# Side-chain recognition in a minibinder for phosphoribosyl-AMP cyclohydrolase

The target was phosphoribosyl-AMP cyclohydrolase, an enzyme of histidine biosynthesis, and the binder was an 81-residue helical protein. All structures and binding effects described here are model predictions, and experiments might show otherwise.

Target sequence: MNIDFKKSNGLVPVIAQEYGTNEILMLGYMNKEAFDLTIETKIVHYFSRSKNRIWKKGEESGHIQKLIDLRVDCDEDTLLVIVEQVGNTACHTGAKSCFYRSYFEDNKQT

Starting binder: SLAEIREGRREREISRRVLFRRMAELKEEEGVDDPNMTPEEFAEYLKRSGSPYAIQFRASYEFYQRAVAEGEAAEAAFLNQ

The two are predicted to dock like this:
């Protein structure tokens, strides 16, 4: 399997999806080294663009993402990680998914 | 605890392996054949040469350094019980 890290300055976007429910949990990024760490540990590691740093997901909270499967898109420049989300909390806000704000629901009563 | 020390050692071993494999790959791509170059020296080489990999390799090196530092701190705390 080939992954094109060169297209976006060494980074690929990564969608995390919960195993079993197919819920979309978050979007992150990996460089080659974060990808290799993820494969070898079976724990998802991301690259922080703001801090220029690799980080193990959940290293402070314990809410790690255990890797079940990893898929690449047809253009080889985007990853899907299928994970068991420890603690049922993927978002730093405490939510299960980072995608919990709904534009239409939040604006329903204007 | 002893479980935390074992997990830290495993993480350090994996991060070290990832770092040194990546260094070997990038050395081959960059045409660097110095077998004694340390990861820190190679990170500086990439920065000075303007390599597109400079930030990414430095990040891998720093991740490994953090894993080492955390492991040493956990072992020191255990010995102070």
């Amino acid at each position: 399997m080939n992954i094109d890290f060169k297209k976006s300055n060494g980074l690929v976007p990564v969608i995390a999806q919960e195993y079993g429910t197919n819920e979309i949990l978050m979007l992150g990024y990996m460089n080659k080294e974060a990808f290799d760490l993820t494969i070898e540990t079976k724990i998802v590691h991301y690259f922080s663009r703001s801090k220029n740093r690799i980080w193990k997901k959940g290293e402070e909270s314990g809410h790690i993402q255990k890797l079940i499967d990893l898929r690449v898109d047809c253009d080889e420049d985007t990853l899907l990680v299928i994970v068991e989300q420890v603690g049922n909390t993927a978002c730093h806000t405490g939510a299960k998914s980072c995608f919990y704000r709904s534009y239409f629901e939040d604006n329903k009563q204007t | 605890s002893l479980a935390e020390i074992r997990e830290g050692r495993r993480e350090r071993e994996i991060s070290r392996r990832v770092l040194f494999r990546r260094m070997a790959e990038l050395k081959e791509e960059e045409g660097v054949d110095d077998p004694n170059m340390t990861p820190e020296e190679f990170a500086e080489y990439l920065k000075r040469s303007g390599s597109p990999y400079a930030i990414q390799f430095r990040a891998s090196y720093e991740f490994y350094q953090r894993a080492v530092a955390e492991g040493e701190a956990a072992e020191a705390a255990f010995l102070n019980q």

The starting design rested on the target through its first and third helices. In helix 1, Ile14 and Val18 lay along the target helix running through Glu33, Asp36, Leu37, Glu40 and Thr41. The binder's Arg17, Arg21 and Arg22 paired with that helix's acidic side chains, and its Glu11 with target Lys56. In helix 3, Ile55 met target Asn52, Gln56 met target Asn31 and Phe47, and Phe63 lay against target Leu37, His45 and Ile54. Each step made its swaps in the parent sequence, the best binder up to that point.

1. I14R came out far behind the starting design in the prediction. Ile14 had rested against target Glu40 and Thr41. Arginine might in principle pair with that glutamate, but the variant could not be placed reliably, so its contacts were unknown.

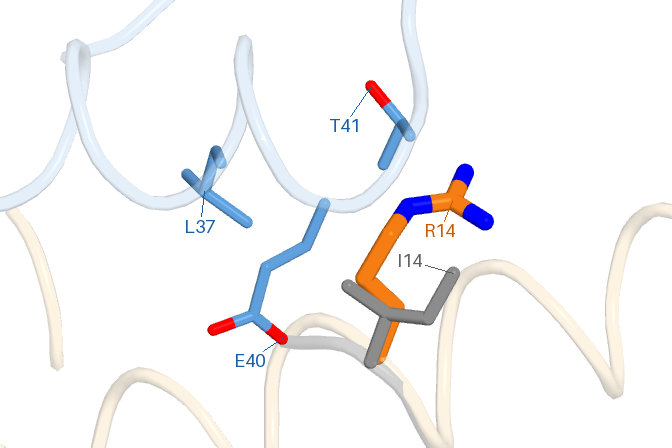
I14R overlaid on the parent's pose near target Leu37, Glu40 and Thr41, with the old side chain gray, the new one orange and target residues blue. In every panel, a dashed line is a polar contact in that particular model; a bond that most other predictions lack is treated as absent in the text.

2. S15I + Q56S ranked far higher. Ser15 had only grazed target Leu37, whereas isoleucine packed against it, a natural nonpolar match. Ser56 gave up glutamine's contact with target Phe47 but hydrogen-bonded to target Asn31 through the backbone. The binder's Tyr53 also reached target Lys6 and Gly10, while its Arg22 lost the salt bridge to target Glu33. Neither swap could be credited alone, and both entered the parent sequence.

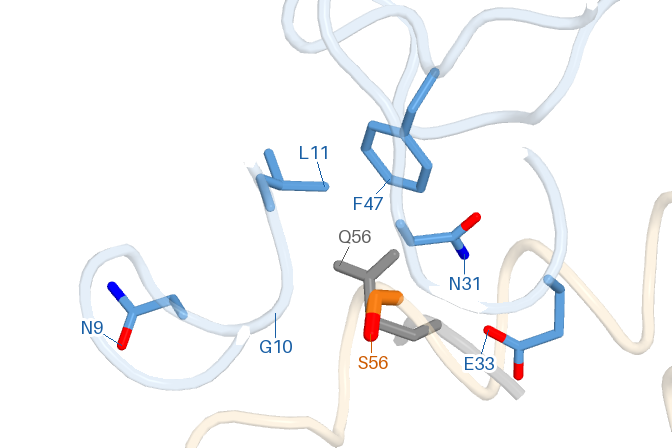
Q56S with target Leu11, Asn31, Glu33 and Phe47.

3. With I14R on this new parent, predicted affinity was lower. Arg14 lay against target Leu37, Glu40 and Thr41 without forming a salt bridge, and the binder's Ser56 lost its packing with target Asn31. Compact, uncharged isoleucine probably suited this spot better than a long, charged chain.

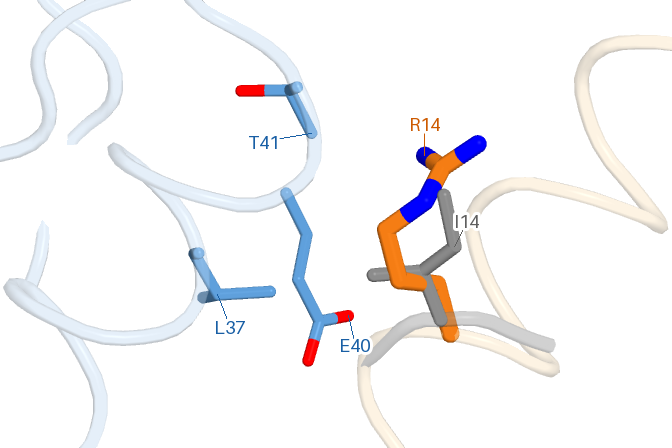
I14R with target Leu37, Glu40 and Thr41.

4. I14R + I55T fell far behind the parent in the prediction. Arg14 stayed against target Glu40 and Thr41, but Thr55 scarcely reached target Asn52, where isoleucine had packed. The drop exceeded that for I14R alone, suggesting that the smaller, more polar threonine added a cost.

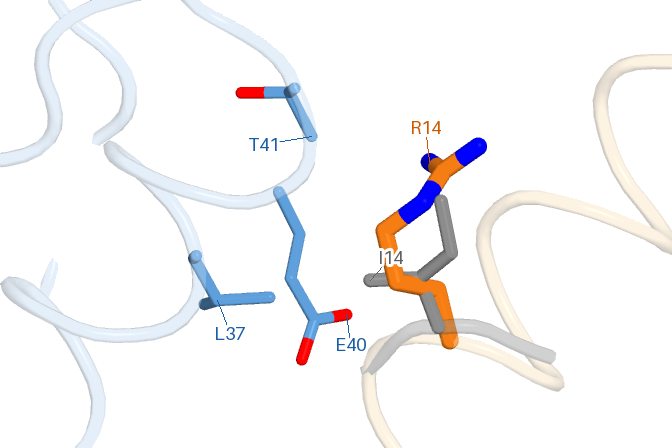
I14R, from the double swap, with target Leu37, Glu40 and Thr41.

5. E11L + I14R ranked far lower. Leu11 gave up the salt bridge to target Lys56 and found no lasting partner. Arg14 did form a salt bridge with target Glu40, though it lost touch with target Thr41. The new ion pair was evidently not enough to rescue the combination.

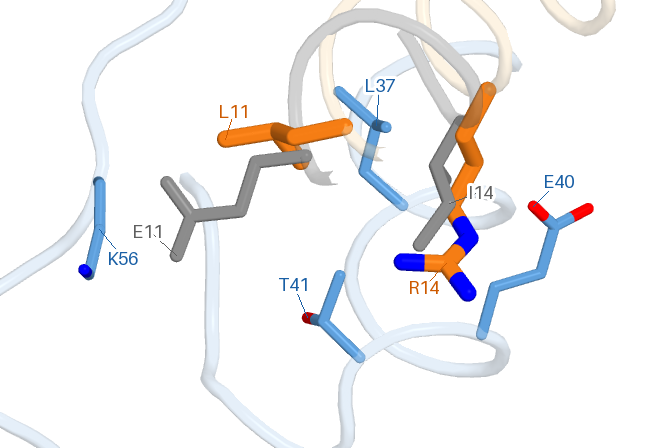
E11L and I14R with target Leu37, Glu40, Thr41 and Lys56.

6. For Y53S + F63E, predicted affinity was far lower, and no dependable pose emerged. Tyr53 had covered target Lys6 and Gly10, and Phe63 target Leu37 and Ile54. Both rings were removed at once, so the cause was uncertain, although a carboxylate would be a poor partner for those last two nonpolar residues.

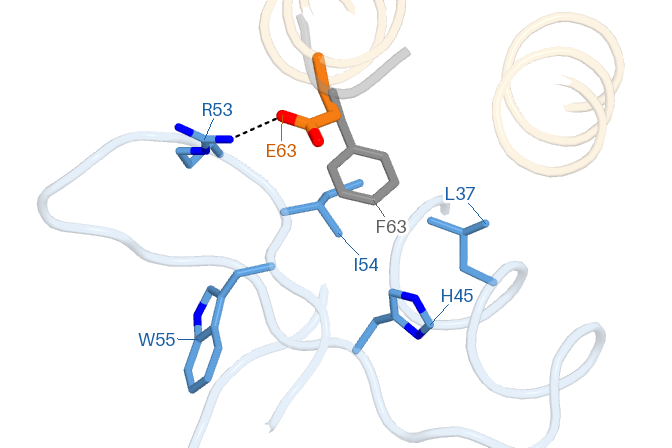
F63E with target Leu37, His45, Arg53, Ile54 and Trp55.

7. I15N + S56Q came out far behind in the prediction. The pair put a polar amide where Ile15 had packed against target Leu37 and restored glutamine beside target Asn31. With the binding arrangement unresolved, this supported the combination from step 2 without showing which half mattered more.

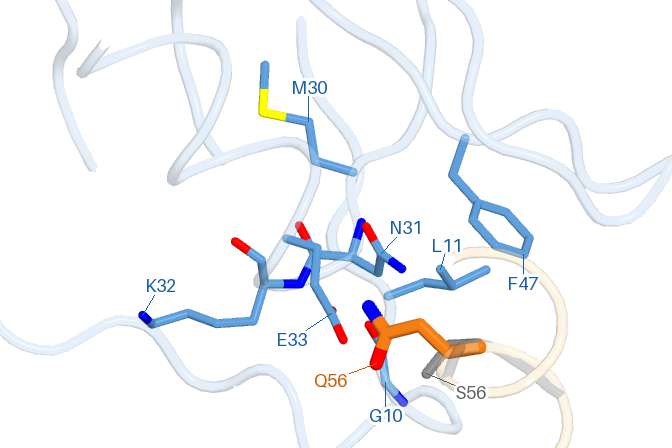
S56Q overlaid on the parent's pose near target Asn31, Glu33 and Phe47.

8. The prediction put A59L + F63L far behind, with no trustworthy placement. Ala59 had sat against target Phe47, and Phe63 against target Leu37 and Ile54. Both replacements were nonpolar, so shape was the likelier problem, whether crowding at 59 or loss of the flat ring at 63.

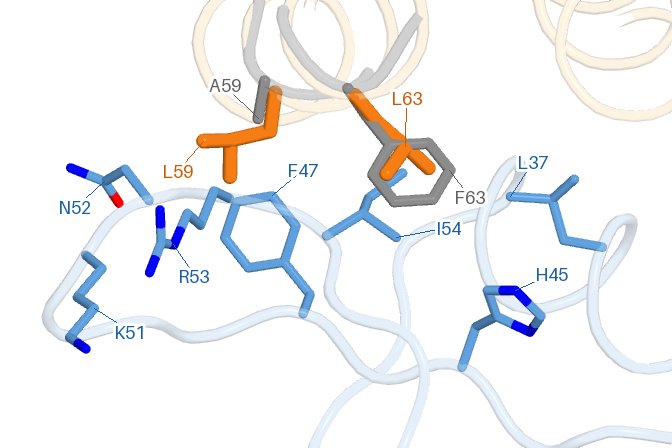
A59L and F63L overlaid on the parent's pose near target Leu37, His45, Phe47 and Ile54.

9. E25P ranked lower. Glu25 had only brushed target Lys32, proline made no stable contact, and the binder's Arg22 regained its salt bridge to target Glu33. These contacts did not explain the decline. Proline lacks a backbone NH and may have disturbed helix 1.

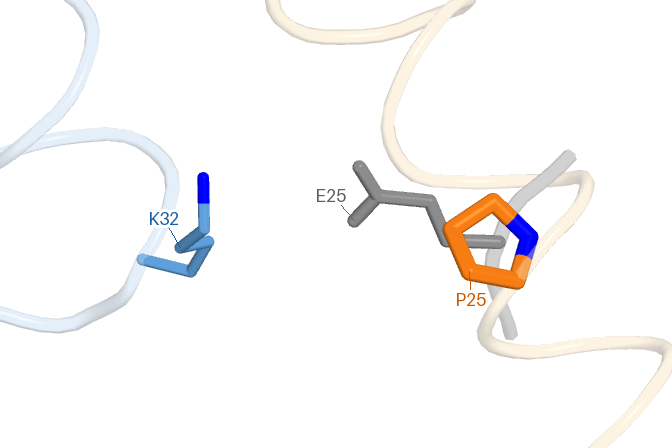
E25P with target Lys32.

10. After R22A, predicted affinity was far lower. Arg22 had stretched across target Lys32 and Glu33, whereas the variant took a different pose, with Ala22 just skimming target Gln17 and Asn22. The long side chain appeared to help position the binder even without a salt bridge.

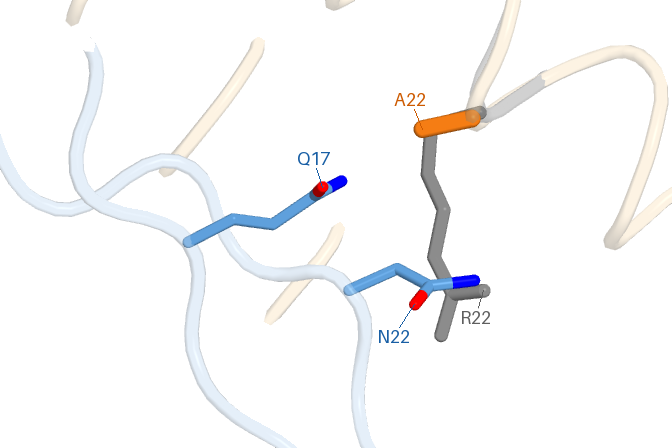
R22A near target Gln17 and Asn22, with the parent binder overlaid on the new pose.

11. A59E came out far behind in the prediction and yielded no reliable pose. Alanine's methyl group had lain against target Phe47. A larger, charged side chain there was probably hard both to accommodate and to keep hydrated.

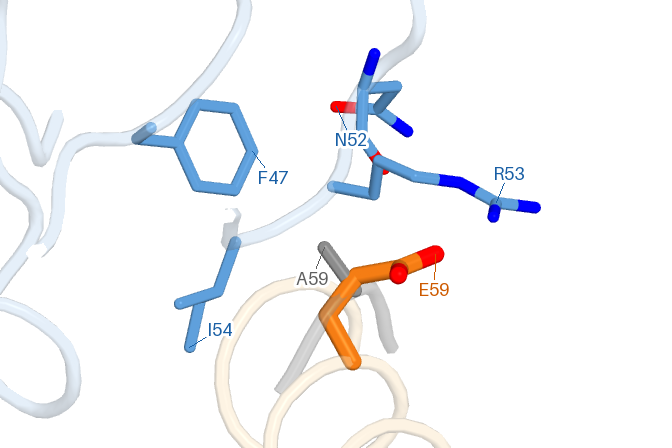
A59E with target Phe47, Asn52, Arg53 and Ile54.

12. V18E + F57V ranked far lower, with its placement left uncertain. Val18 had nestled among target Glu33, Asp36 and Leu37, while Phe57 had hardly met target Glu33. Repulsion between Glu18 and its acidic neighbours was plausible, but losing Phe57 could also have unsettled the binder's fold.

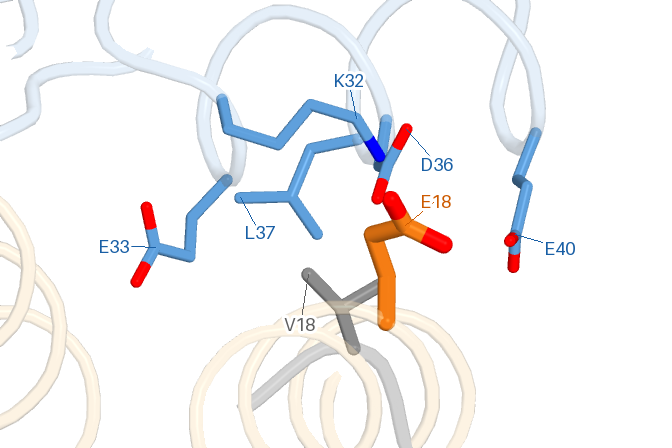
V18E overlaid on the parent's pose near target Glu33, Asp36, Leu37 and Glu40.

13. S60L came out far ahead in the prediction and was carried into the parent sequence. Serine had hydrogen-bonded to target Asn31 and Glu33. Leucine surrendered those bonds, kept the packing against Glu33, and extended to target Leu37 and Ile54. Covering this nonpolar patch probably outweighed the lost polar contacts. Elsewhere, the binder's Arg22 recovered its salt bridge to target Glu33, while its Arg21 lost the one to target Asp36.

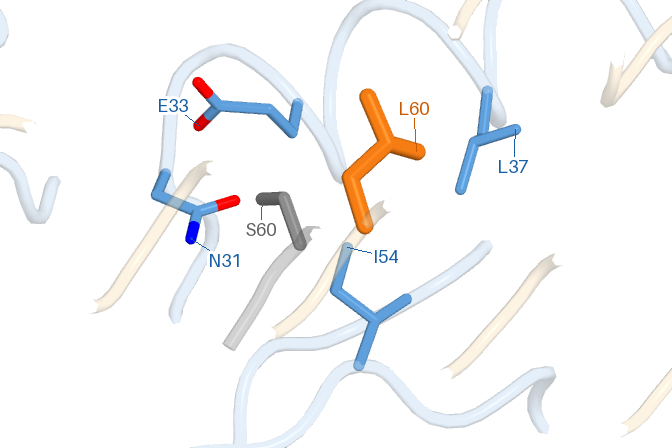
S60L with target Asn31, Glu33, Leu37 and Ile54.

14. A59G ranked far lower than the updated parent. Ala59 had lightly touched target Phe47, Asn52, Arg53 and Ile54, and glycine retained only a faint contact with Ile54. The binder's Ile55 and Phe63 also came away from target Asn52 and Lys56, respectively. Alanine seemed to fill a small space while stabilizing helix 3, which flexible glycine would do poorly.

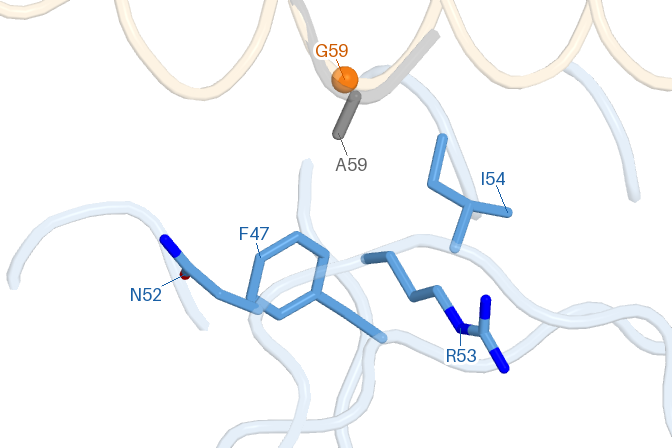
A59G with target Phe47, Asn52, Arg53 and Ile54.

15. When I14R + I55T was tried on the updated parent, predicted affinity was far lower. The isoleucines had packed against target Glu40 and Asn52, respectively, and their replacement left no credible pose. Leu60 had not made this pair tolerable.

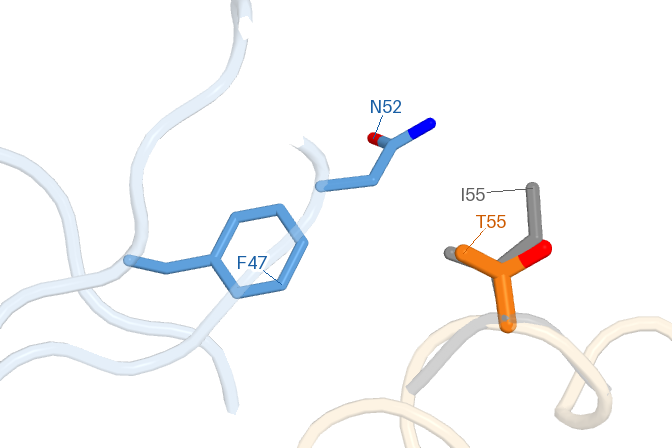
I55T overlaid on the parent's pose near target Phe47 and Asn52.

16. I55L + F63L finished far behind in the prediction. Leu55 only grazed target Asn52, where isoleucine had packed. Phe63 had spanned target Leu37, His45, Ile54 and Lys56, but leucine reached only Ile54. Either loss could have contributed, and hydrophobicity without the matching shape appeared insufficient.

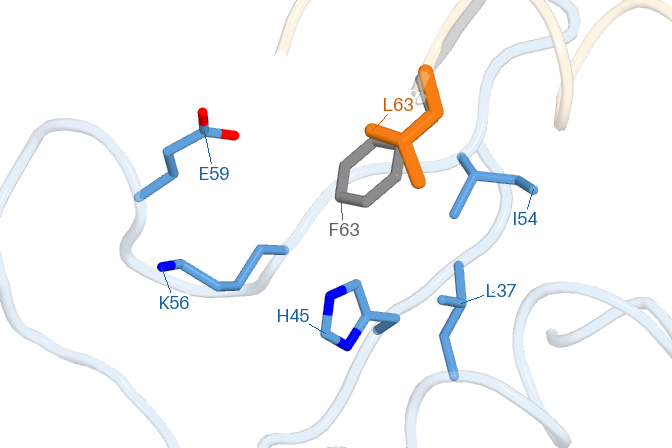
F63L with target Leu37, His45, Ile54, Lys56 and Glu59.

17. V18T + L60V ranked far lower. Thr18 kept target Leu37 but lost valine's contacts with target Asp36 and Glu40. Val60 kept target Glu33 and Ile54 but fell short of Leu37. Added polarity at 18 and shorter reach at 60 were both possible causes, and the step did not separate them.

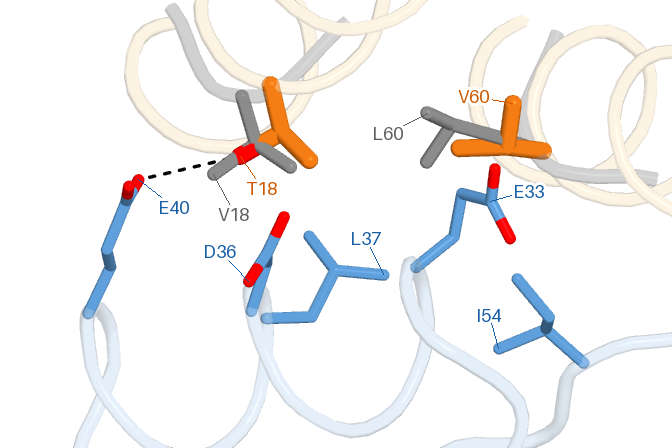
V18T and L60V with target Glu33, Asp36, Leu37, Glu40 and Ile54.

18. F78R left predicted affinity about unchanged, and the parent sequence was kept. Neither side chain, near the end of helix 3, made lasting contact with the target, which probably explained why so large a chemical change mattered so little.

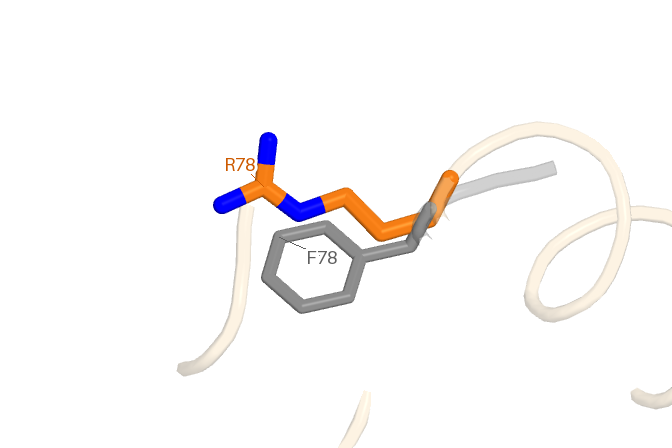
F78R, with no target residue close enough to be drawn.

19. E11L ranked about level with the parent and was not adopted. Leucine exchanged the salt bridge to target Lys56 for packing against target Thr41 and Ile43. The two interactions may have been of similar worth, which hinted that Arg14 was the main liability in step 5, although the parent differed.

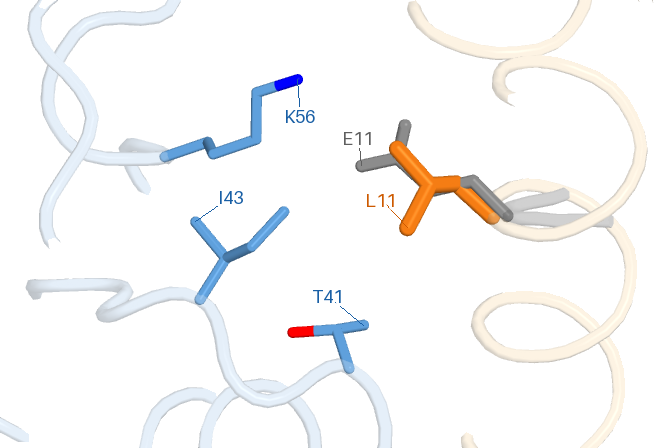
E11L with target Thr41, Ile43 and Lys56.

The best design was the one from step 13, carrying S15I + Q56S + S60L. It ranked far higher than the start, and its interface was predicted with confidence.

Final binder: SLAEIREGRREREIIRRVLFRRMAELKEEEGVDDPNMTPEEFAEYLKRSGSPYAISFRALYEFYQRAVAEGEAAEAAFLNQ

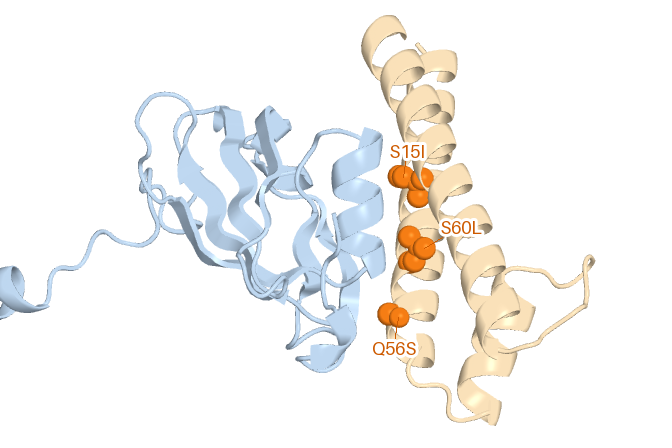
The whole final complex, with the target pale blue, the binder pale orange and side chains that differ from the start as orange spheres.

For this target, the predictions favored well-fitted nonpolar cover of its Leu37 and Ile54. The binder supplied it through Ile15, Val18, a leucine at 60 long enough to reach both residues, and the broad ring of Phe63. Alanine was preferred at binder position 59, as was isoleucine at 14 and 55. Serine at 56, introduced together with Ile15, ended up hydrogen-bonded to target Glu33. Along the target's acidic helix, the favored design kept Arg21 paired with target Glu40 and Arg22 with target Glu33. Binder positions 11 and 78 each tolerated the very different side chain tried.

The predictions disfavored arginine at binder position 14, glutamate or glycine at 59, alanine at 22 and proline at 25. On the weaker evidence of paired swaps, they also argued against polar or charged residues at 15 and 18, threonine or leucine at 55, and smaller side chains in place of Leu60 or Phe63.